# Nanobody design against Cas2

The target is Cas2, a bacterial CRISPR-associated endoribonuclease. The site considered here spans helices, strands and nearby loops, with a mix of hydrophobic, polar and charged side chains.

Target sequence: MPRSEHAFSGYKVVWLFAMFDLPVDDRAAKRNYVRFRNLLLDNGFSQMQYSVYARCCDSEQTADAHRDKIVRKLPRDGHVRLLMVTDRQFGKMEVYHGKTRAAPEPQPQQLQLF

Starting nanobody: QVQLQESGGGLVQAGGSLRLSCAASGSLKNFFEMGWYRQAPGKQRELLASINGVGQRNYADSVKDRFTISRDNAKNTVYLQINSLKPEDTAVYYCNSKTMLGPDDEEEYWGQGTQVTVSS

The two are predicted to dock like this:
């Protein structure tokens, strides 16, 4: 339950964020990227946006357990940032789409070679 | 490959309501955002509402008091409840999803659209 007005006052819900910047410049790097992303998904994280994932945890103890699993399998290169916030802090997160756009992506389209 | 199918459009009188549905084929566990857009003739397609993988919702200012996006993960379906409809809401409504399967595998999928026509 990501945000709740329930009277379950004994629960301390937290969100564990995993934010990463991993190399993708060769085949091995891309495999490592996919492996790490799949590790997050398999451990109950959901993607919020590009390279930002979060998991709703029913306690700090649960979040710490998942943090430990991730730390044991970190990719060899790049950067991974782990952050725990309370559900209250998560609910205060502001989301902006800039000005409303007809197109979903503001970046210039880069022609991809396939 | 994800296919999106919208439904729930139609003709409705001003002040009425509709619930639009967007059913996705295949597994959507890997996508990070679903959205609803609309396009009236001669106008640019505009984002109305979006919902991401953690359930955060966002709305265009023009519709935030009248439209509600929701998601049923068990049915792989996203909904748009559209209330207090006005003739200016007449448009083709599109469902969109964005997925990231790998670093070079960002894909965007669109449905075929469902017509909403609001008579005065």
């Amino acid at each position: 339950m990501p945000r709740s007005e329930h009277a379950f006052s004994g629960y301390k819900v937290v969100w564990l964020f995993a934010m990463f910047d991993l190399p993708v410049d060769d085949r091995a790097a891309k495999r490592n990227y996919v492996r790490f992303r799949n590790l997050l998904l398999d451990n109950g994280f959901s993607q919020m946006q590009y390279s930002v994932y979060a998991r709703c945890c029913d306690s700090e103890q649960t979040a710490d357990a998942h943090r430990d699993k991730i730390v044991r399998k970190l990719p060899r290169d790049g950067h991974v940032r782990l952050l725990m916030v309370t559900d209250r802090q998560f609910g205060k997160m502001e989301v902006y789409h800039g000005k409303t756009r007809a197109a979903p992506e503001p970046q210039p389209q880069q022609l991809q070679l396939f | 490959q994800v296919q999106l199918q919208e439904s729930g459009g139609g003709l409705v009188q001003a002040g009425g309501s509709l619930r639009l549905s967007c059913a996705a084929s295949g597994s959507l566990k890997n996508f990070f955002e679903m959205g609803w857009y609309r396009q009236a003739p001669g106008k640019q397609r505009e984002l109305l509402a979006s919902i991401n993988g953690v359930g955060q919702r966002n709305y265009a200012d023009s519709v935030k008091d009248r439209f509600t996006i929701s998601r049923d993960n068990a049915k792989n379906t996203v909904y748009l409840q559209i209330n207090s409809l006005k003739p200016e809401d007449t448009a083709v409504y599109y469902c969109n999803s964005k997925t990231m399967l790998g670093p070079d595998d960002e894909e965007e999928y669109w449905g075929q659209g469902t017509q909403v026509t609001v008579s005065s």

All structures and outcomes below are computed predictions, and none has been checked in an experiment. Residues are numbered sequentially along each chain, without an antibody numbering scheme. Every replacement is in the binder, and each mutant is made from and compared with the running best. Initially that is the starting nanobody, which cannot be placed reliably on Cas2.

1. E33L/G53S gives a predicted loss. It trades an acid in CDR1 for a hydrophobic side chain and adds a small polar one at a CDR2 glycine. Neither design has a dependable pose, so contacts cannot explain the result.

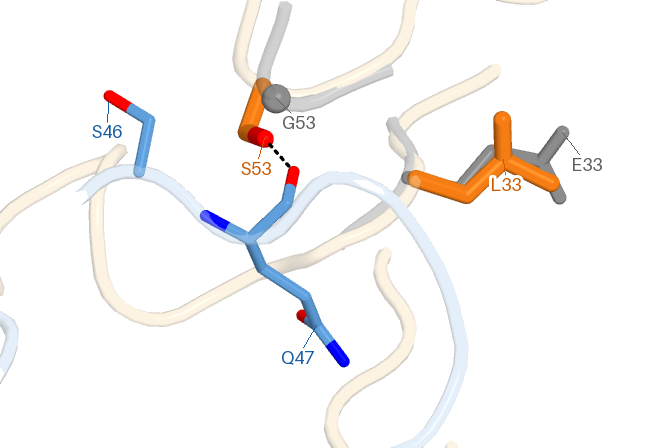
G53S and E33L near target S46 and Q47, with the old binder laid onto the new pose, old side chains gray, new ones orange and target residues blue. Here and below, any dashes link polar atoms that lie close in one sampled model; only those that persist from model to model count as bonds in the text.

2. K29R leaves the prediction essentially unchanged. This CDR1 position keeps its positive charge, now on a broader guanidinium group. The binder's placement remains uncertain, and the starting design stays the running best.

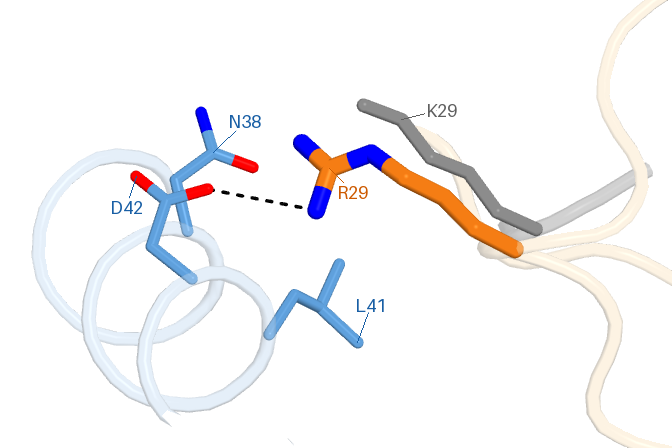
K29R with target N38, L41 and D42.

3. E33P/G102W is predicted to destabilize the complex. Proline restricts the CDR1 backbone, while tryptophan puts a large ring in place of a flexible CDR3 glycine. Either could be responsible, and there is no reliable pose to consult.

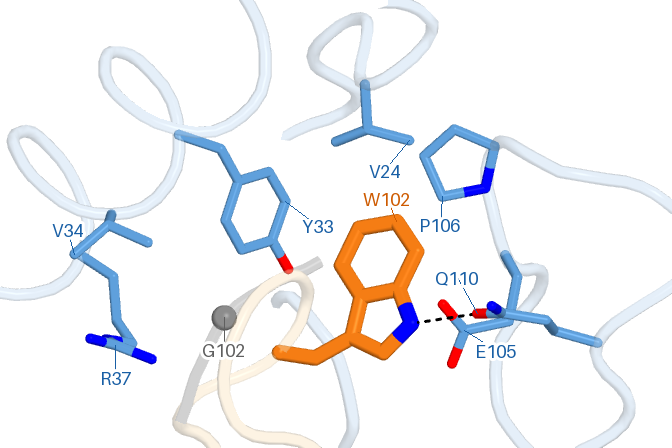
G102W with target residues including V24, Y33, V34 and R37.

4. V54I/Q56S comes out as a predicted loss. One CDR2 side chain grows by a carbon, and the other shortens while staying polar. The binding geometry is still unresolved, as is the cause.

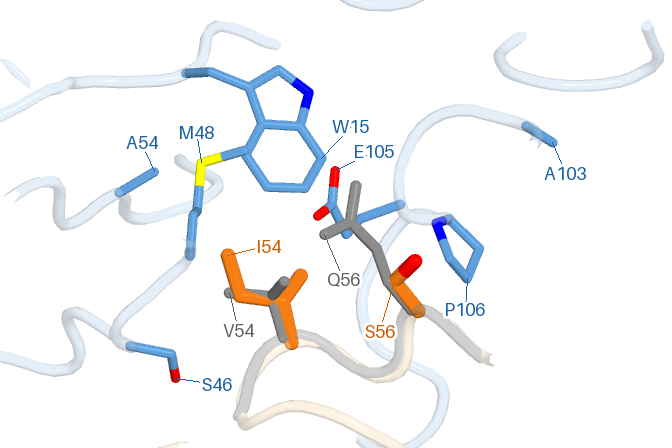
V54I and Q56S near target W15, S46, M48 and A54, with the old binder laid onto the new pose.

5. For Q56Y/G102E, the prediction is a loss. An aromatic ring enters CDR2 and a negative charge enters CDR3, but no trustworthy pose emerges to show what either touches.

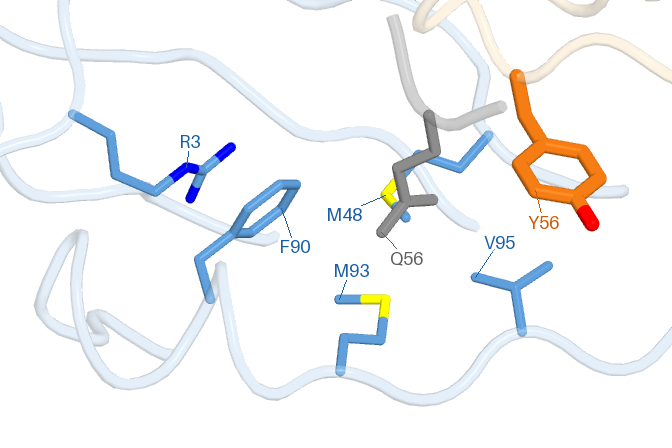
Q56Y with target M48, F90, M93 and V95.

6. D105Y is predicted to destabilize the complex. Exchanging this CDR3 acid for an aromatic residue leaves the placement uncertain and the loss unexplained. The starting design is still the running best.

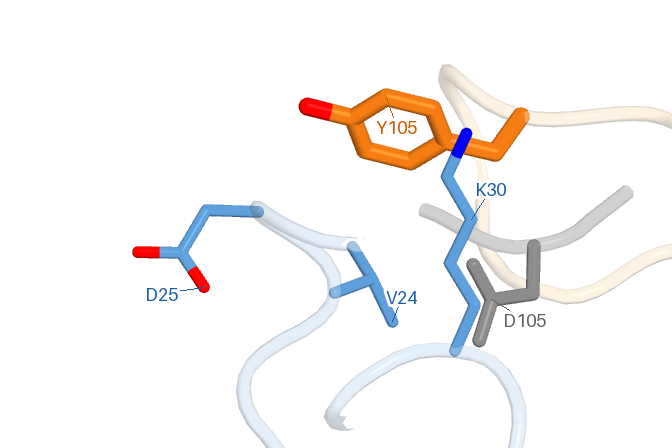
D105Y near target V24, D25 and K30, with the old binder laid onto the new pose.

7. K29R/G102Y brings a predicted gain and becomes the running best. A defined pose now appears. Binder R29 lies against target L41 and forms a salt bridge with D42, while binder Y102 rests on target K30, Y33 and V34. A tyrosine ring suits this helical patch of aromatic and aliphatic surface. Since K29R alone made little difference, G102Y probably drives the gain, though it may need the arginine alongside it.

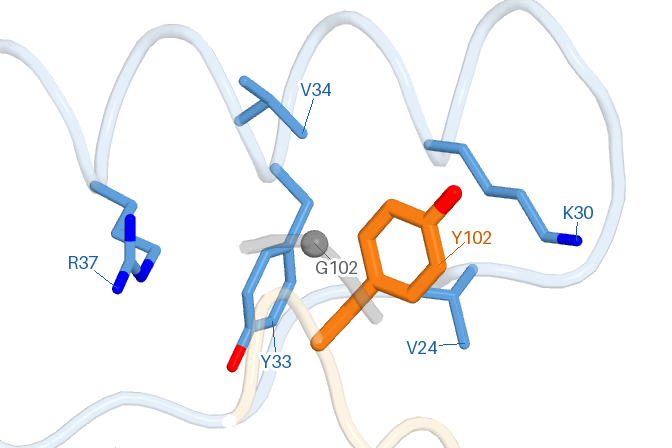
G102Y with target V24, K30, Y33, V34 and R37.

8. L101P produces a predicted loss. In the running best, this CDR3 leucine contacts target V34 and R37; with proline, the binder no longer has a reliable pose. Proline has less reach, lacks a backbone NH and constrains the loop, any of which could unsettle the segment carrying binder Y102.

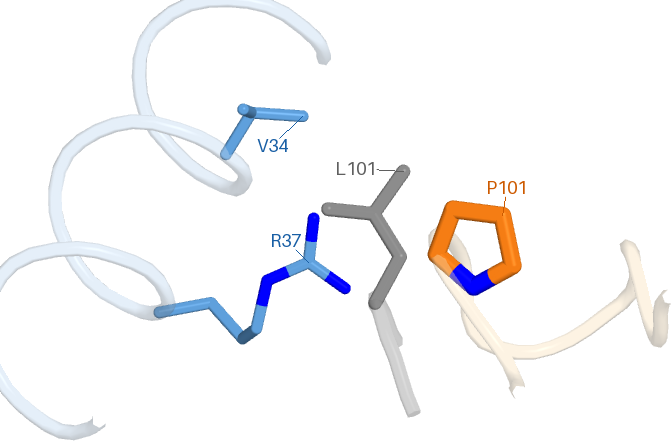
L101P with target V34 and R37.

9. F32V is about neutral in the prediction and is not carried forward. The pose shifts, but the CDR1 valine touches target Q47 and Q49 just as phenylalanine does. This suggests that an aromatic ring is dispensable beside these polar residues.

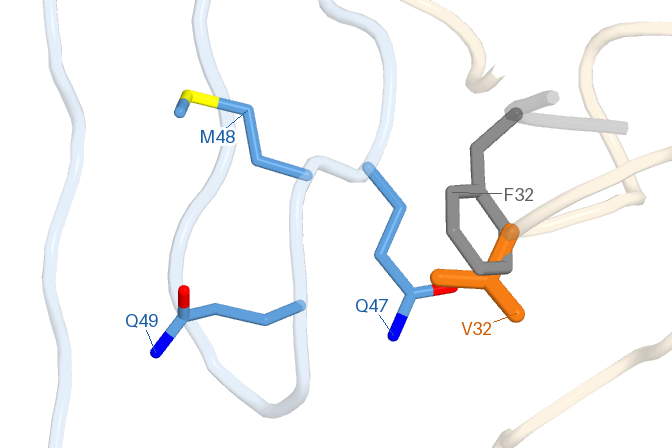
F32V with target Q47, M48 and Q49.

10. N30D/L101I is predicted to stabilize the complex, and both replacements are kept. Binder N30 only grazes target R37, L41 and Q47, whereas the negatively charged D30 forms a salt bridge with R37. Binder I101 retains leucine's contact with target R37, gives up V34 and makes a backbone hydrogen bond to target Y33. The pose shifts, and binder P103 loses its contact with that tyrosine. The new polar interactions plausibly outweigh the lost packing, but neither replacement can be credited alone.

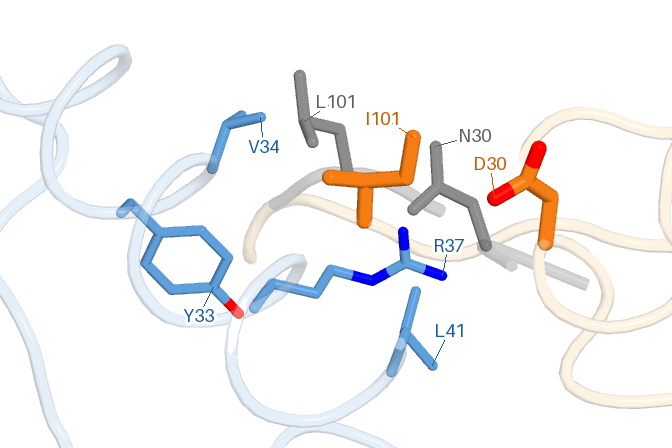
L101I and N30D near target Y33, V34, R37 and L41, with the old binder laid onto the new pose.

11. F32A/G53N causes a large predicted loss. In the running best, binder F32 leans on target Q47, while binder G53 hydrogen-bonds through its backbone to target S46 and to the backbone of Q47. The mutant cannot be placed with confidence. Such a close approach to a strand may leave no room for asparagine, although this pair alone does not separate the two replacements.

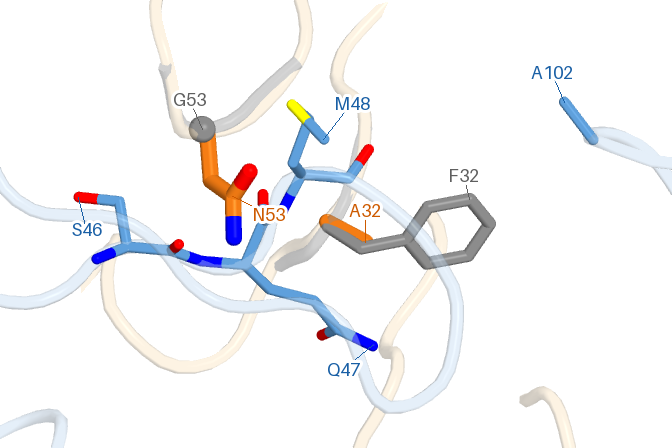
G53N and F32A near target S46, Q47 and M48, with the mutant laid onto the earlier design's pose.

12. G53R/E108Q is predicted to destabilize the complex severely. Binder E108 in CDR3 only brushes target A103, so it has little contact to lose. Arginine, however, puts a long, charged side chain where glycine meets target S46 and Q47. Crowding there is the likelier reason that no defined pose survives.

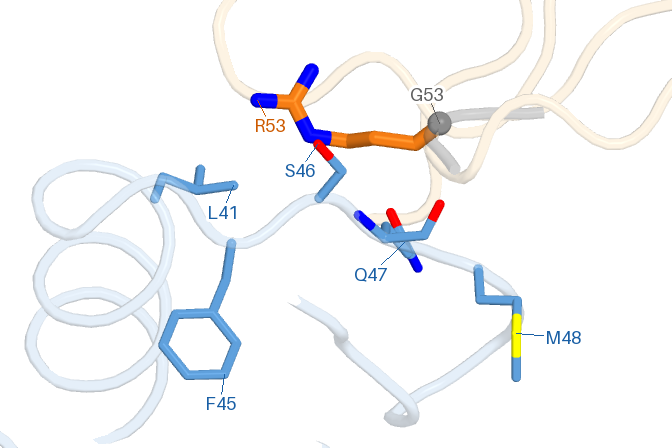
G53R near target L41, F45, S46, Q47 and M48, with the mutant laid onto the earlier design's pose.

13. With G53K/Y102V, the predicted loss is large and the pose becomes uncertain. Lysine adds bulk at the strand contact, while valine offers much less surface than the tyrosine that spans target V24, K30, Y33 and V34. Both replacements could contribute.

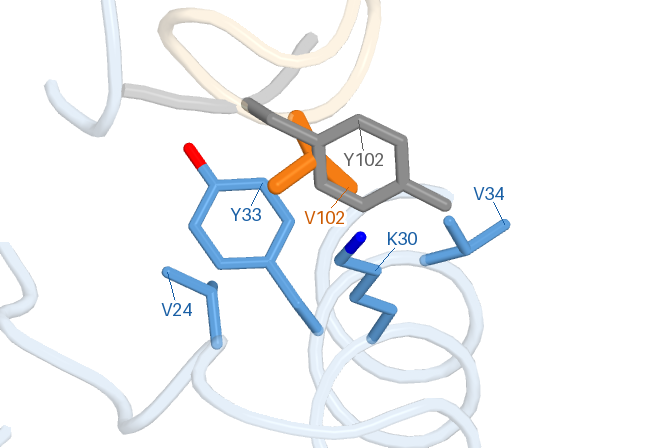
Y102V with target V24, K30, Y33 and V34.

14. G53K/I101Y also gives a large predicted loss, with no dependable pose. Tyrosine may fit poorly where isoleucine sits against target R37 and bonds through its backbone to target Y33. However, every mutant that replaces binder G53 in this running best fares much worse, so the tyrosine need not be at fault.

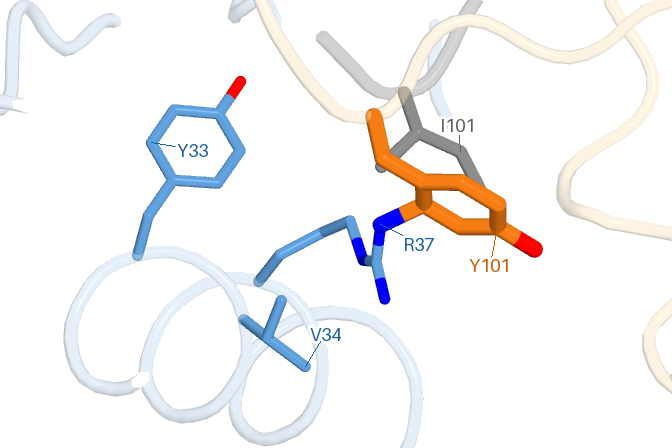
I101Y with target Y33, V34 and R37.

15. F32A on its own yields a predicted gain and is carried forward. Alanine still touches target Q47, the pose shifts, and binder P103 regains its contact with target Y33. A very small side chain may let the loops settle better, with the neutral valine perhaps not small enough. The result also points to G53N as the damaging replacement in mutant 11.

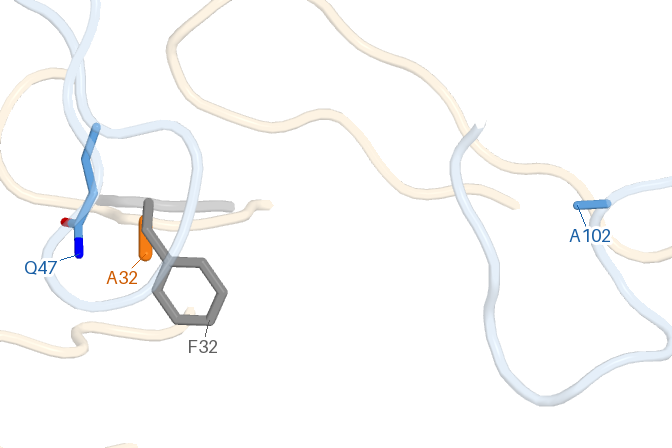
F32A with target Q47 and A102.

16. Y102M/P103Q is predicted to destabilize the complex strongly. Methionine keeps the tyrosine's contacts with target V24, K30 and Y33 but misses V34. In the shifted pose, glutamine exchanges proline's contact with target Y33 for packing and a backbone hydrogen bond with target Y50. Replacing two rigid rings with flexible chains may cost more than those new contacts return.

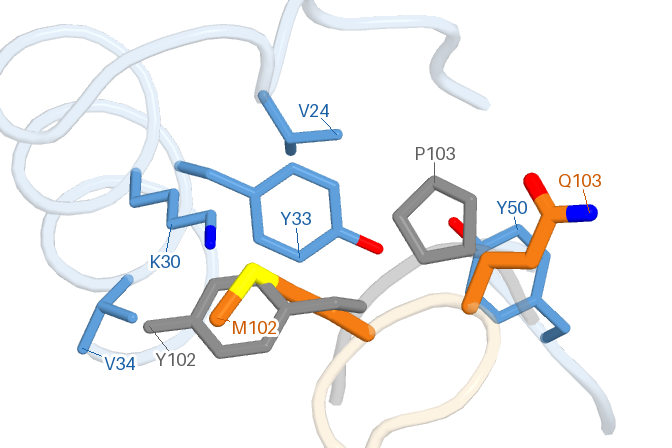
Y102M and P103Q with target V24, K30, Y33, V34 and Y50.

17. M100L/I101P leads to a large predicted loss, and the binder's placement becomes unreliable. In the running best, binder M100 and I101 make backbone hydrogen bonds to target Q47 and Y33, respectively. Proline could disrupt this arrangement, consistent with the loss from L101P, but an effect of M100L cannot be excluded.

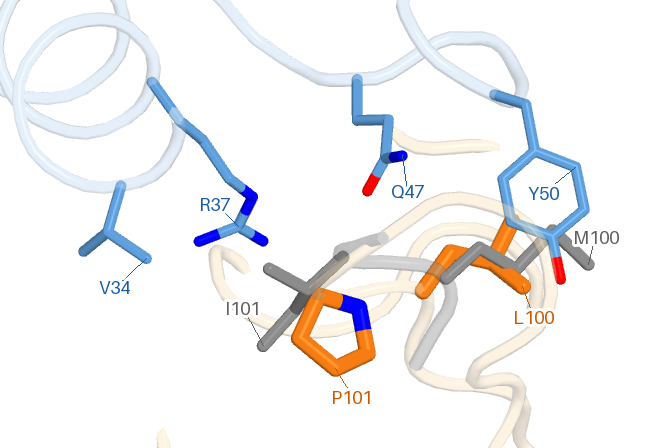
M100L and I101P with target V34, R37, Q47 and Y50.

18. E33L/Y59L is predicted to stabilize the complex and becomes the running best. The pose shifts, yet neither the CDR1 nor the CDR2 position holds a consistent target contact before or after, so contacts do not explain the gain. E33L also appears in the unfavorable mutant 1, but with a different partner and background, leaving its own effect unknown.

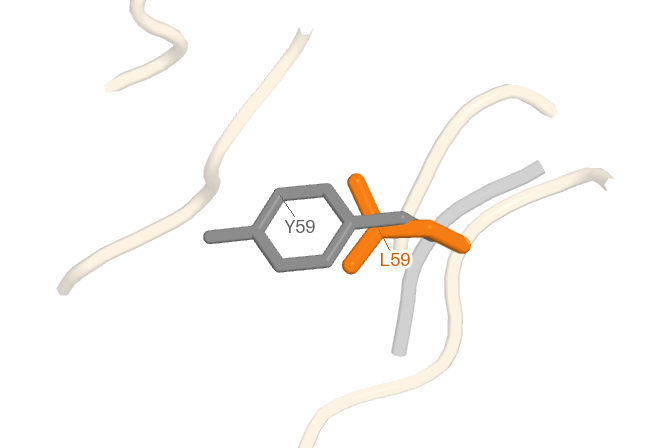
Y59L, with no target residue close enough to be drawn.

The overall best is mutant 18, which carries K29R/N30D/F32A/E33L/Y59L/L101I/G102Y. It represents a large predicted gain over the start, and its interface is modelled with moderate confidence.

Final sequence: QVQLQESGGGLVQAGGSLRLSCAASGSLRDFALMGWYRQAPGKQRELLASINGVGQRNLADSVKDRFTISRDNAKNTVYLQINSLKPEDTAVYYCNSKTMIYPDDEEEYWGQGTQVTVSS

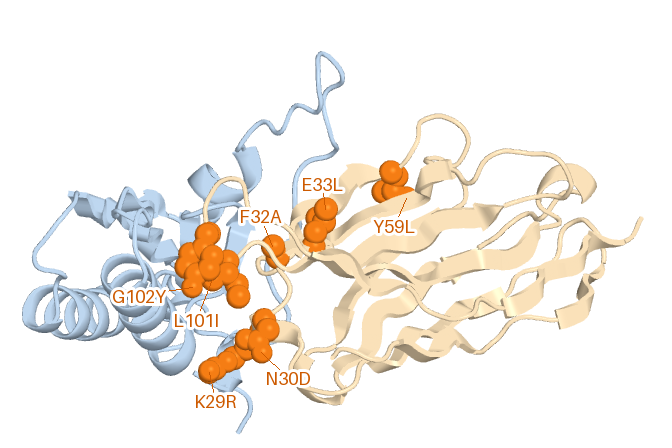
The whole final complex, with the target pale blue, the binder pale orange and side chains that differ from the start shown as orange spheres.

At the target's helical patch, the predictions favor a CDR3 with aromatic and aliphatic side chains. Binder Y102 covers target V24, K30, Y33 and V34, flanked by I101 on target R37 and P103 on target Y33. Backbone hydrogen bonds from binder M100 and I101 reach target Q47 and Y33. In CDR1, arginine at 29 suits target L41 and D42, and alanine is preferred at 32. Aspartate at 30 arrives as part of a gain, although its salt bridge is not among the final contacts.

Along the target strand, the predictions favor glycine at binder position 53, bonded backbone to backbone with target Q47. Around it, the hydrophobic binder V54 contacts target W15, S46, M48 and F90, and binder Q56 lies against the last two. Binder N52 and N58 supply polar side chains that hydrogen-bond to the target's M48 backbone and H97, respectively. The changes to avoid in the binder are proline at 101, a side chain at 53 and, on the evidence of paired replacements only, loss of the rings at 102 and 103.